Student: The target is a DUF5085 family protein from Carnobacterium maltaromaticum: MKPIESAFVMNNLIKYEAEMLKKDWQKGFDRLNRITFDNGLYQNGPLFFSINDDESSDTANFVFYLPVCWKAELEENPTFSYQKKVAFEDTLSIRQAESLAGFPEAIQLLKETAEKEQVEISNDYYCVFTEVYGEMMIDVHVPILEESD

The starting antibody Fv, numbered sequentially along each chain (HC heavy, LC light), is: VH: QVQLVQSGAEVKKPGASVKVSCKASGYTFTDFRISWVRQAPGQGIEWMGWIDPYSGTTNYAQKVQGRVTMTTDRSTSTAYMDLRSLRSDDTAVYYCARSASQAFPDEEPQYRRQVWGQGTTVTVSS VL: DVVMTQSPLSLPVTLGQPASISCRSSQSKLPELVRKRPNWFQQRPGQSPRRLIYKLSNRASGVPDRFSGSGSGTDFTLKISRVEAEDVGFYYCMQKPLYHYTFGGGTKVEIK

Computed backbone of the complex, before any changes:
């Protein structure tokens, strides 16, 4: 698949930050799904995470996100927090089927494309998980760094 | 409030060096690059380079490559531009600027705003 | 090396009239994303430069809608639909080939 210019906007998010093995990313979503169920929250969009890519380590810093309908009222909770918005108006993005290739291959392709196009990109990659016609798809976005004012 | 405050004016002789400071406040210093530009009297803007305070990575313009060193001090949130072997055509106002970045997930308009220092006049004369 | 050439170098205008500034990049084979991201800067007398336009046609925060950017390929234009007294100063185009900021030579806008 070929990377494209895109944008990325998600509102009203339950957030969970964790360092874990890169292969263990589903555990972060499992935690979010559990807290959503336990608190009667209504999911309003696809689950996603950000990963700070460090090719030299099996572990990564993740931020897991679950969109909800409006500002969540969480009881005092040291593990989960609310974030109003994650928004990037300019990204390099690619969609891949999870069964064919995961987000690591997509990240590598985004890096190669950014170098070829001479654009600066973030070290944080956003992986959005959606189901399309019964297949799990991964949209991987990397913000293009730009100076605006 | 995000602010960049530069060191004061300098008068130098040819062959000397100058080190201009740029103190950042109101944001996490290591999250944004610092660019340096200059403007000779009556002339246009000339880019000199940038530094990434997180990694220490630098990128210098070809015209000043070999004469410029950009550094940072994370503990004081200060960027420095050191220009050596000064010539009279280095006489200029030197500016630092924070690049605006939309890489941060809680980006509000204030994080996307480009911020400039007030400028530092460097005069090179014999 | 990429050179950006601005025209005109000096632009005397009458208040309330339109103004147009051109910029041409010397290199047509730049990557597509670089070519699509020219910038325009304004420098009022005695002030630091500030960005007016990024990504060809996007106005930066707080920039009045009388400023617009356009262009394609190697040719870019900044337009001011109705010049006001506060628009006096210098205007520079810029691109970032190979991550290096390359500014045009500047255009001085002044009121006749």
């Amino acid at each position: 698949m070929k990377p494209i210019e895109s944008a990325f906007v998600m509102n009203n998010l339950i957030k969970y930050e964790a360092e874990m093995l890169k292969k263990d990313w589903q555990k972060g979503f499992d935690r979010l799904n559990r807290i959503t169920f336990d608190n009667g929250l209504y999911q309003n969009g696809p689950l996603f995470f950000s990963i700070n890519d460090d090719e030299s380590s099996d572990t990564a810093n993740f931020v897991f996100y679950l969109p909800v309908c409006w500002k969540a009222e969480l009881e005092e909770n040291p593990t989960f927090s609310y974030q109003k918005k994650v928004a990037f108006e300019d990204t390099l993005s690619i969609r891949q089927a999870e069964s064919l290739a995961g987000f690591p291959e997509a990240i590598q392709l985004l890096k190669e494309t950014a170098e070829k196009e001479q654009v600066e990109i973030s070290n944080d990659y956003y992986c959005v998980f959606t189901e399309v016609y019964g297949e799990m798809m991964i949209d991987v976005h990397v913000p293009i760094l730009e100076e605006s004012d | 409030q995000v602010q960049l405050v530069q060191s004061g004016a300098e008068v130098k002789k040819p062959g000397a060096s100058v080190k201009v400071s740029c103190k950042a406040s109101g944001y996490t210093f290591t999250d944004f690059r610092i660019s340096w530009v200059r403007q000779a009297p009556g002339q246009g803007i000339e880019w000199m380079g940038w530094i990434d305070p997180y990694s220490g990575t630098t990128n210098y313009a070809q015209k000043v490559q070999g004469r410029v060193t950009m550094t940072t001090d994370r503990s004081t949130s200060t960027a420095y531009m050191d220009l050596r072997s000064l010539r009279s055509d280095d006489t200029a106002v030197y500016y630092c600027a924070r690049s605006a970045s939309q890489a941060f997930p809680d980006e509000e308009p204030q994080y996307r705003r480009q911020v400039w220092g007030q400028g530092t006049t460097v005069t090179v004369s014999s | 090396d990429v050179v950006m050439t601005q025209s005109p170098l000096s632009l005397p205008v009458t208040l309330g009239q339109p103004a147009s500034i051109s910029c041409r990049s010397s290199q047509s084979k730049l990557p597509e994303l670089v070519r699509k991201r020219p910038n325009w800067f304004q420098q009022r007398p005695g002030q630091s430069p500030r960005r007016l336009i990024y990504k060809l046609s996007n106005r930066a925060s707080g920039v009045p809608d009388r400023f617009s950017g356009s262009g394609s390929g190697t040719d870019f234009t900044l337009k001011i639909s109705r010049v006001e007294a506060e628009d006096v100063g210098f205007y520079y185009c810029m691109q970032k080939p190979l991550y290096h900021y390359t500014f045009g030579g500047g255009t001085k806008v002044e009121i006749k």

Tutor: Every structure and binding outcome here is predicted, not measured.

Student: What does HC E107M/LC P31A do?

Tutor: It is predicted to destabilize the complex strongly. HC E107, in CDR-H3, has no consistent target contact, while LC P31, in CDR-L1, rests against target E117 and Q118. The variant cannot be placed reliably on the target. Losing proline's packing and rigidity could matter, but either mutation may be responsible.

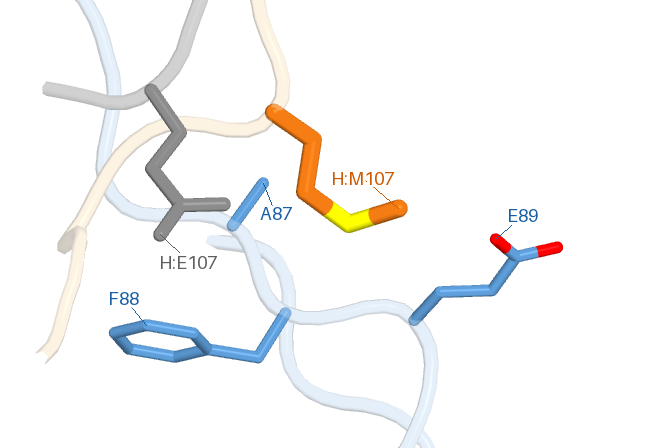
HC E107M near target A87, F88 and E89, with the old side chain gray, the new one orange and target residues blue. Dashes in these pictures mark polar contacts in a single prediction; a bond that most other predictions lack is treated as absent in the text.

Student: What about HC P105Y?

Tutor: This mutation is predicted to stabilize the complex. The CDR-H3 proline touches target V86, whereas tyrosine lies against F88, P143 and L145. Its broad ring probably suits that nonpolar patch. LC K96 also gains a salt bridge to target E147. This variant becomes the current lead.

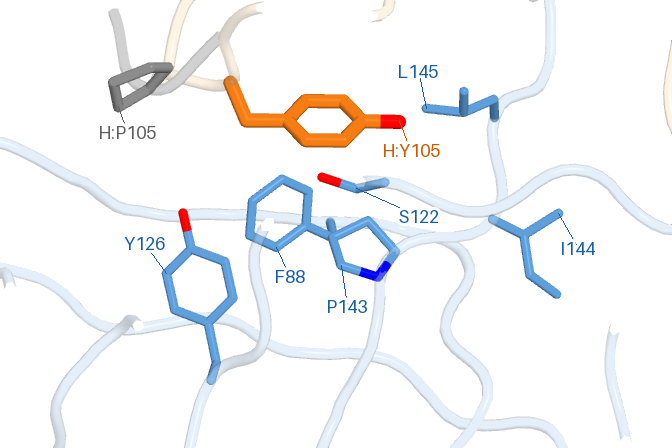
HC P105Y near target F88, P143 and L145, with the old binder overlaid on the new pose.

Student: And HC R33H?

Tutor: The prediction is a large destabilization. In CDR-H1, arginine forms a salt bridge with target E120, and histidine keeps only a hydrogen bond. Being shorter and mostly uncharged, it is probably a poorer partner for glutamate. HC A100 also loses contact with target E147.

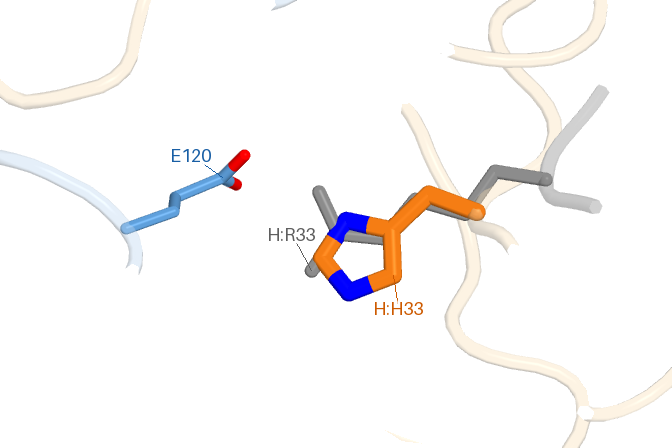
HC R33H beside target E120.

Student: How does LC R37Q fare?

Tutor: It is predicted to destabilize the complex severely. This CDR-L1 arginine makes salt bridges to both target E5 and D90, and with glutamine no dependable pose emerges. A neutral amide can hydrogen-bond but cannot offset two acids, so the lost charge is the likely cause.

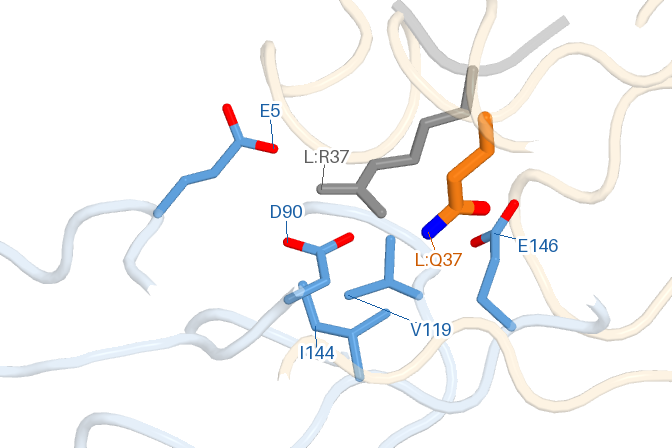
LC R37Q near target E5, D90 and E146, with the variant overlaid on the earlier pose.

Student: What happens with HC R112Y?

Tutor: Predicted stability is about unchanged. In the current lead, this CDR-H3 arginine makes a backbone-to-backbone hydrogen bond with target S148, while tyrosine has no lasting contact. HC Q102 gains contacts with target F88, E89 and D90, perhaps compensating. The lead keeps arginine.

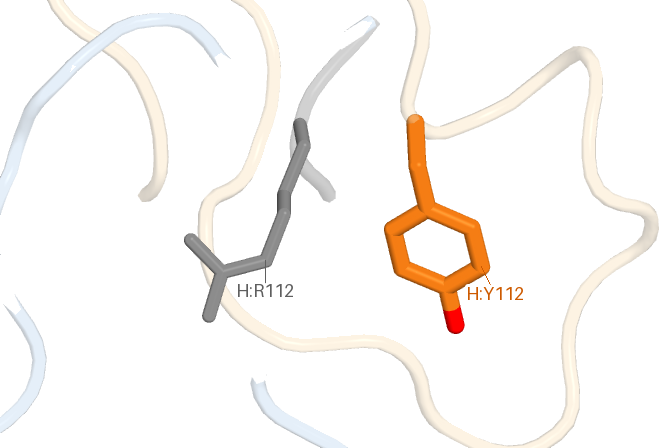
HC R112Y, with the old binder overlaid on the new pose and no target residue close enough to draw.

Student: And HC S99T/A100I?

Tutor: Together they are predicted to stabilize the complex. In CDR-H3, serine only grazes target E147, while threonine packs against it. Isoleucine extends alanine's contact with E147 across target L145 and E146, and adds a backbone-mediated hydrogen bond to E147. HC A103 also settles against target F88 and P143. The branched side chains probably fill space along the target's tail, though this variant cannot apportion the credit. Both join HC P105Y in the current lead.

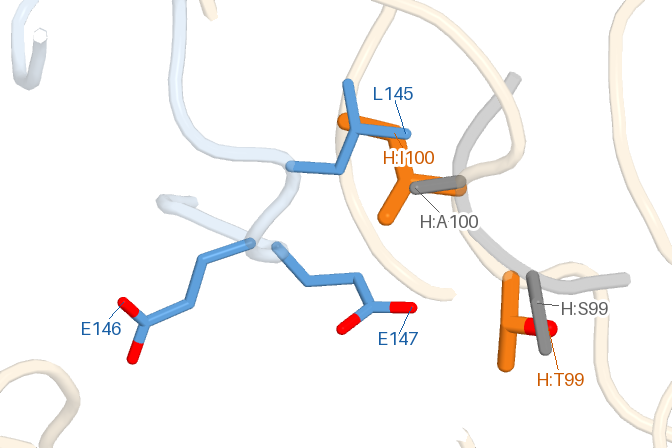
HC S99T/A100I beside target L145, E146 and E147.

Student: What does LC V34A/P97L do?

Tutor: The complex is predicted to be about as stable as before. In CDR-L1, alanine gives up valine's packing against target Q118 and just brushes E117. In CDR-L3, leucine rests on Q118, which proline hardly reaches. One contact may replace the other, and neither mutation is kept.

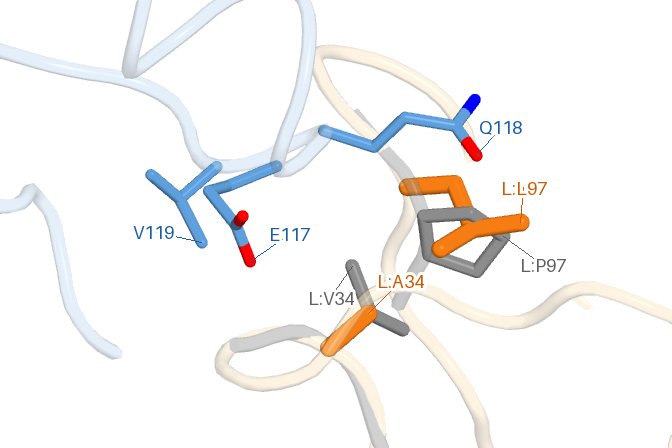
LC V34A/P97L near target E117, Q118 and V119.

Student: How about HC Q114H?

Tutor: That is predicted to destabilize the complex. This CDR-H3 glutamine skims target E147, and histidine makes only faint contact with E147, S148 and D149. New hydrogen bonds form nearby, but HC I100 loses its packing on target E146 and its hydrogen bond to E147, and HC A103 leaves target F88. The cost may come from a shifted loop.

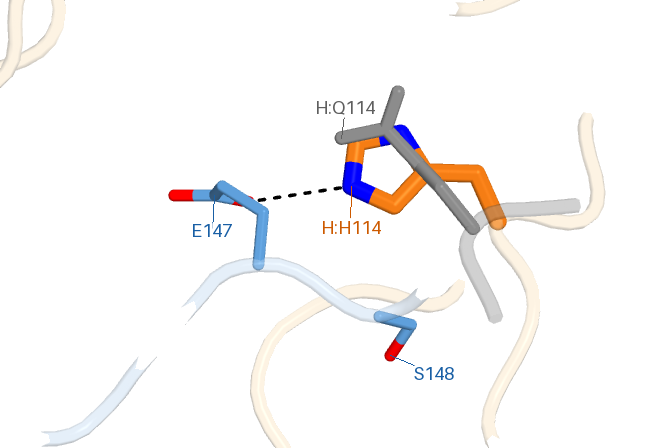
HC Q114H beside target E147 and S148.

Student: And HC Q102K?

Tutor: Little change in stability is predicted. Glutamine and lysine alike only graze target L145 from CDR-H3, and the added charge finds no acidic partner. HC Q114 gains a hydrogen bond to target E147, while LC R37 loses a salt bridge to target E146. The current lead stands.

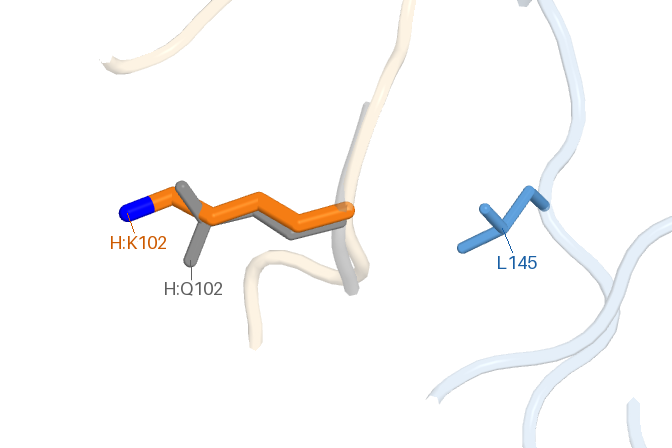
HC Q102K beside target L145.

Student: What comes of HC D106S/LC V34A?

Tutor: The pair is predicted to leave stability essentially level. Serine drops the CDR-H3 aspartate's hydrogen bond to target Q83, and alanine again gives up target Q118. Meanwhile, HC Y105 trades target F88 for K85 and A87, and LC Q27 hydrogen-bonds to target Q118. The lost contacts appear replaceable, but neither mutation is adopted.

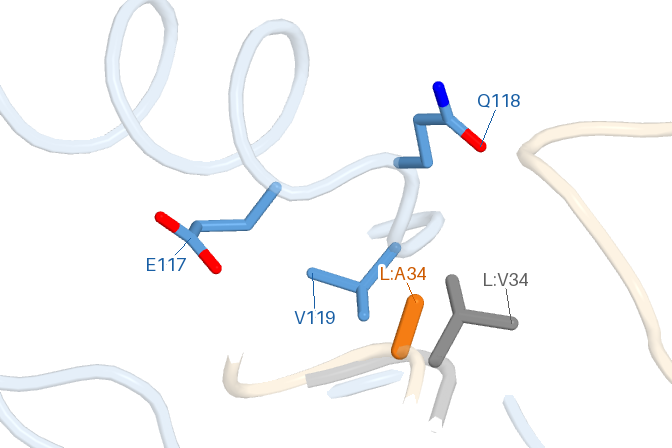
LC V34A near target E117, Q118 and V119.

Student: What about HC I100K/Y105W?

Tutor: A large destabilization of the complex is predicted. Lysine still touches target L145 and E147 and hydrogen-bonds to the L145 backbone, but loses E146. In the current lead, HC Y105 contacts target Q83, V86 and F88 and pairs its backbone with A87; tryptophan retains only F88. HC A103 also loses its packing. The larger ring may fit poorly, or lysine may be too flexible and polar, but their effects cannot be separated.

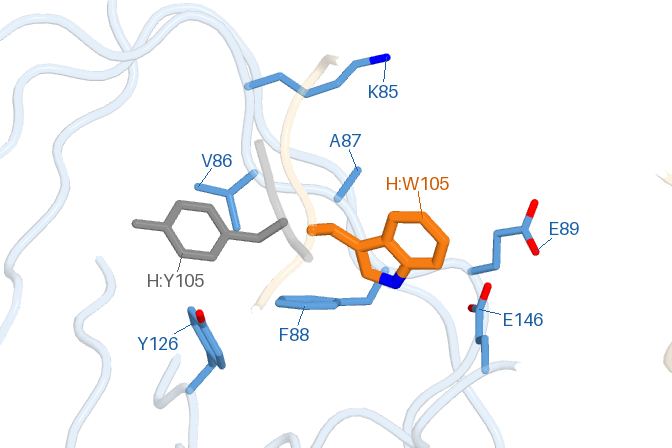
HC Y105W near target V86, A87 and F88.

Student: And HC Q102K/Q114H?

Tutor: This combination is predicted to be roughly neutral. Lysine still skims target L145, while histidine now packs against target E147 and forms a backbone-to-backbone hydrogen bond with D149. Those contacts may offset the penalty predicted for histidine alone, though it is unclear how lysine would enable them. The current lead is unchanged.

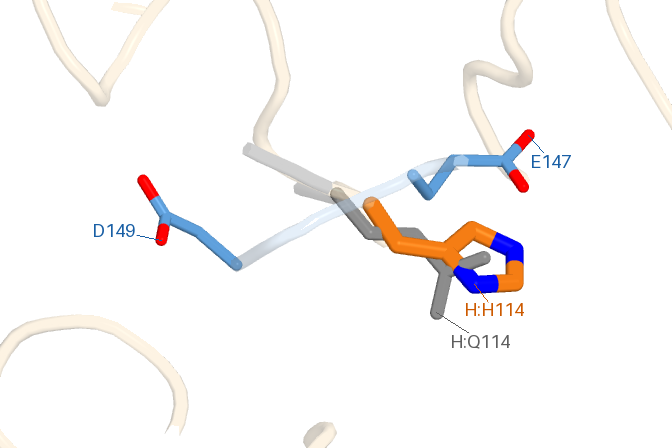
HC Q114H beside target E147 and D149.

Student: How does LC R37K/P97L fare?

Tutor: Predicted stability stays about the same. Lysine preserves arginine's salt bridges to target E5 and D90 and its packing on E146, though not the salt bridge to E146. Leucine again rests on target Q118. Set beside LC R37Q, this suggests that positive charge matters more than arginine's particular shape. Neither mutation is carried forward.

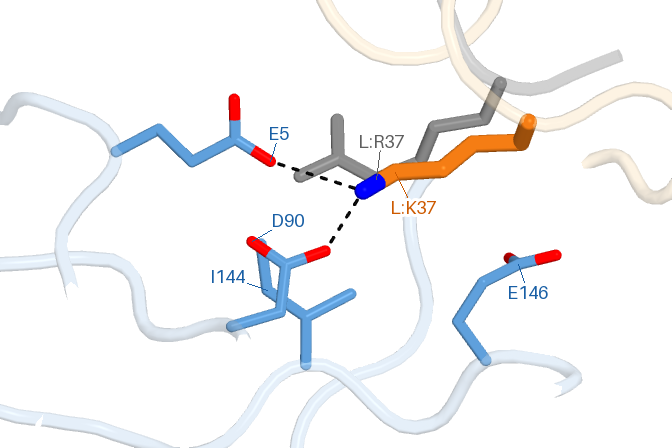
LC R37K among target E5, D90 and E146.

Student: What does HC I100A do?

Tutor: Restoring alanine is predicted to destabilize the complex. Isoleucine spans target L145, E146 and E147, whereas alanine scarcely reaches E146, and the hydrogen bond to E147 disappears. Since HC T99 remains, this isolates a contribution from isoleucine, probably through its larger packing surface. The lead keeps it.

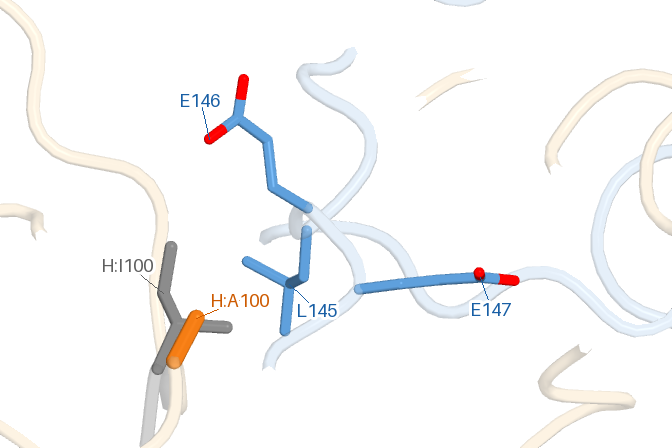
HC I100A beside target L145, E146 and E147.

Student: Which design is best overall?

Tutor: The one carrying HC S99T/A100I/P105Y. It is predicted to form a much more stable complex than the starting design, with moderate confidence in the modelled interface.

Its sequence is: VH: QVQLVQSGAEVKKPGASVKVSCKASGYTFTDFRISWVRQAPGQGIEWMGWIDPYSGTTNYAQKVQGRVTMTTDRSTSTAYMDLRSLRSDDTAVYYCARTISQAFYDEEPQYRRQVWGQGTTVTVSS VL: DVVMTQSPLSLPVTLGQPASISCRSSQSKLPELVRKRPNWFQQRPGQSPRRLIYKLSNRASGVPDRFSGSGSGTDFTLKISRVEAEDVGFYYCMQKPLYHYTFGGGTKVEIK

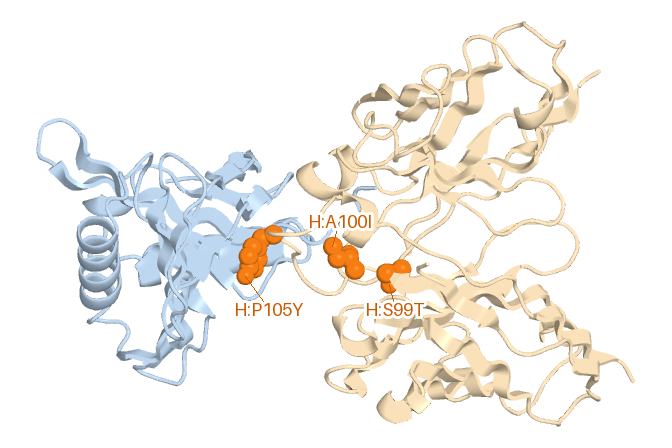
The final complex, with the target pale blue, the binder pale orange and side chains that differ from the start as orange spheres.

Student: So what does this target want from a binder?

Tutor: The predictions favor positive charges facing its acids: arginine at HC 33 for target E120, and arginine or lysine at LC 37 for target E5 and D90. They also favor close CDR-H3 packing, with isoleucine at HC 100 along target L145 to E147 and tyrosine at HC 105 near target V86 and F88. Threonine at HC 99 accompanies these, with no separate evidence of benefit.

The substitutions tried at HC 102, 106 and 112 and LC 34 and 97 appear tolerated but bring no predicted gain. The predictions argue against removing either key charge, shrinking HC I100, introducing HC Q114H alone, and the pairs HC I100K/Y105W and HC E107M/LC P31A.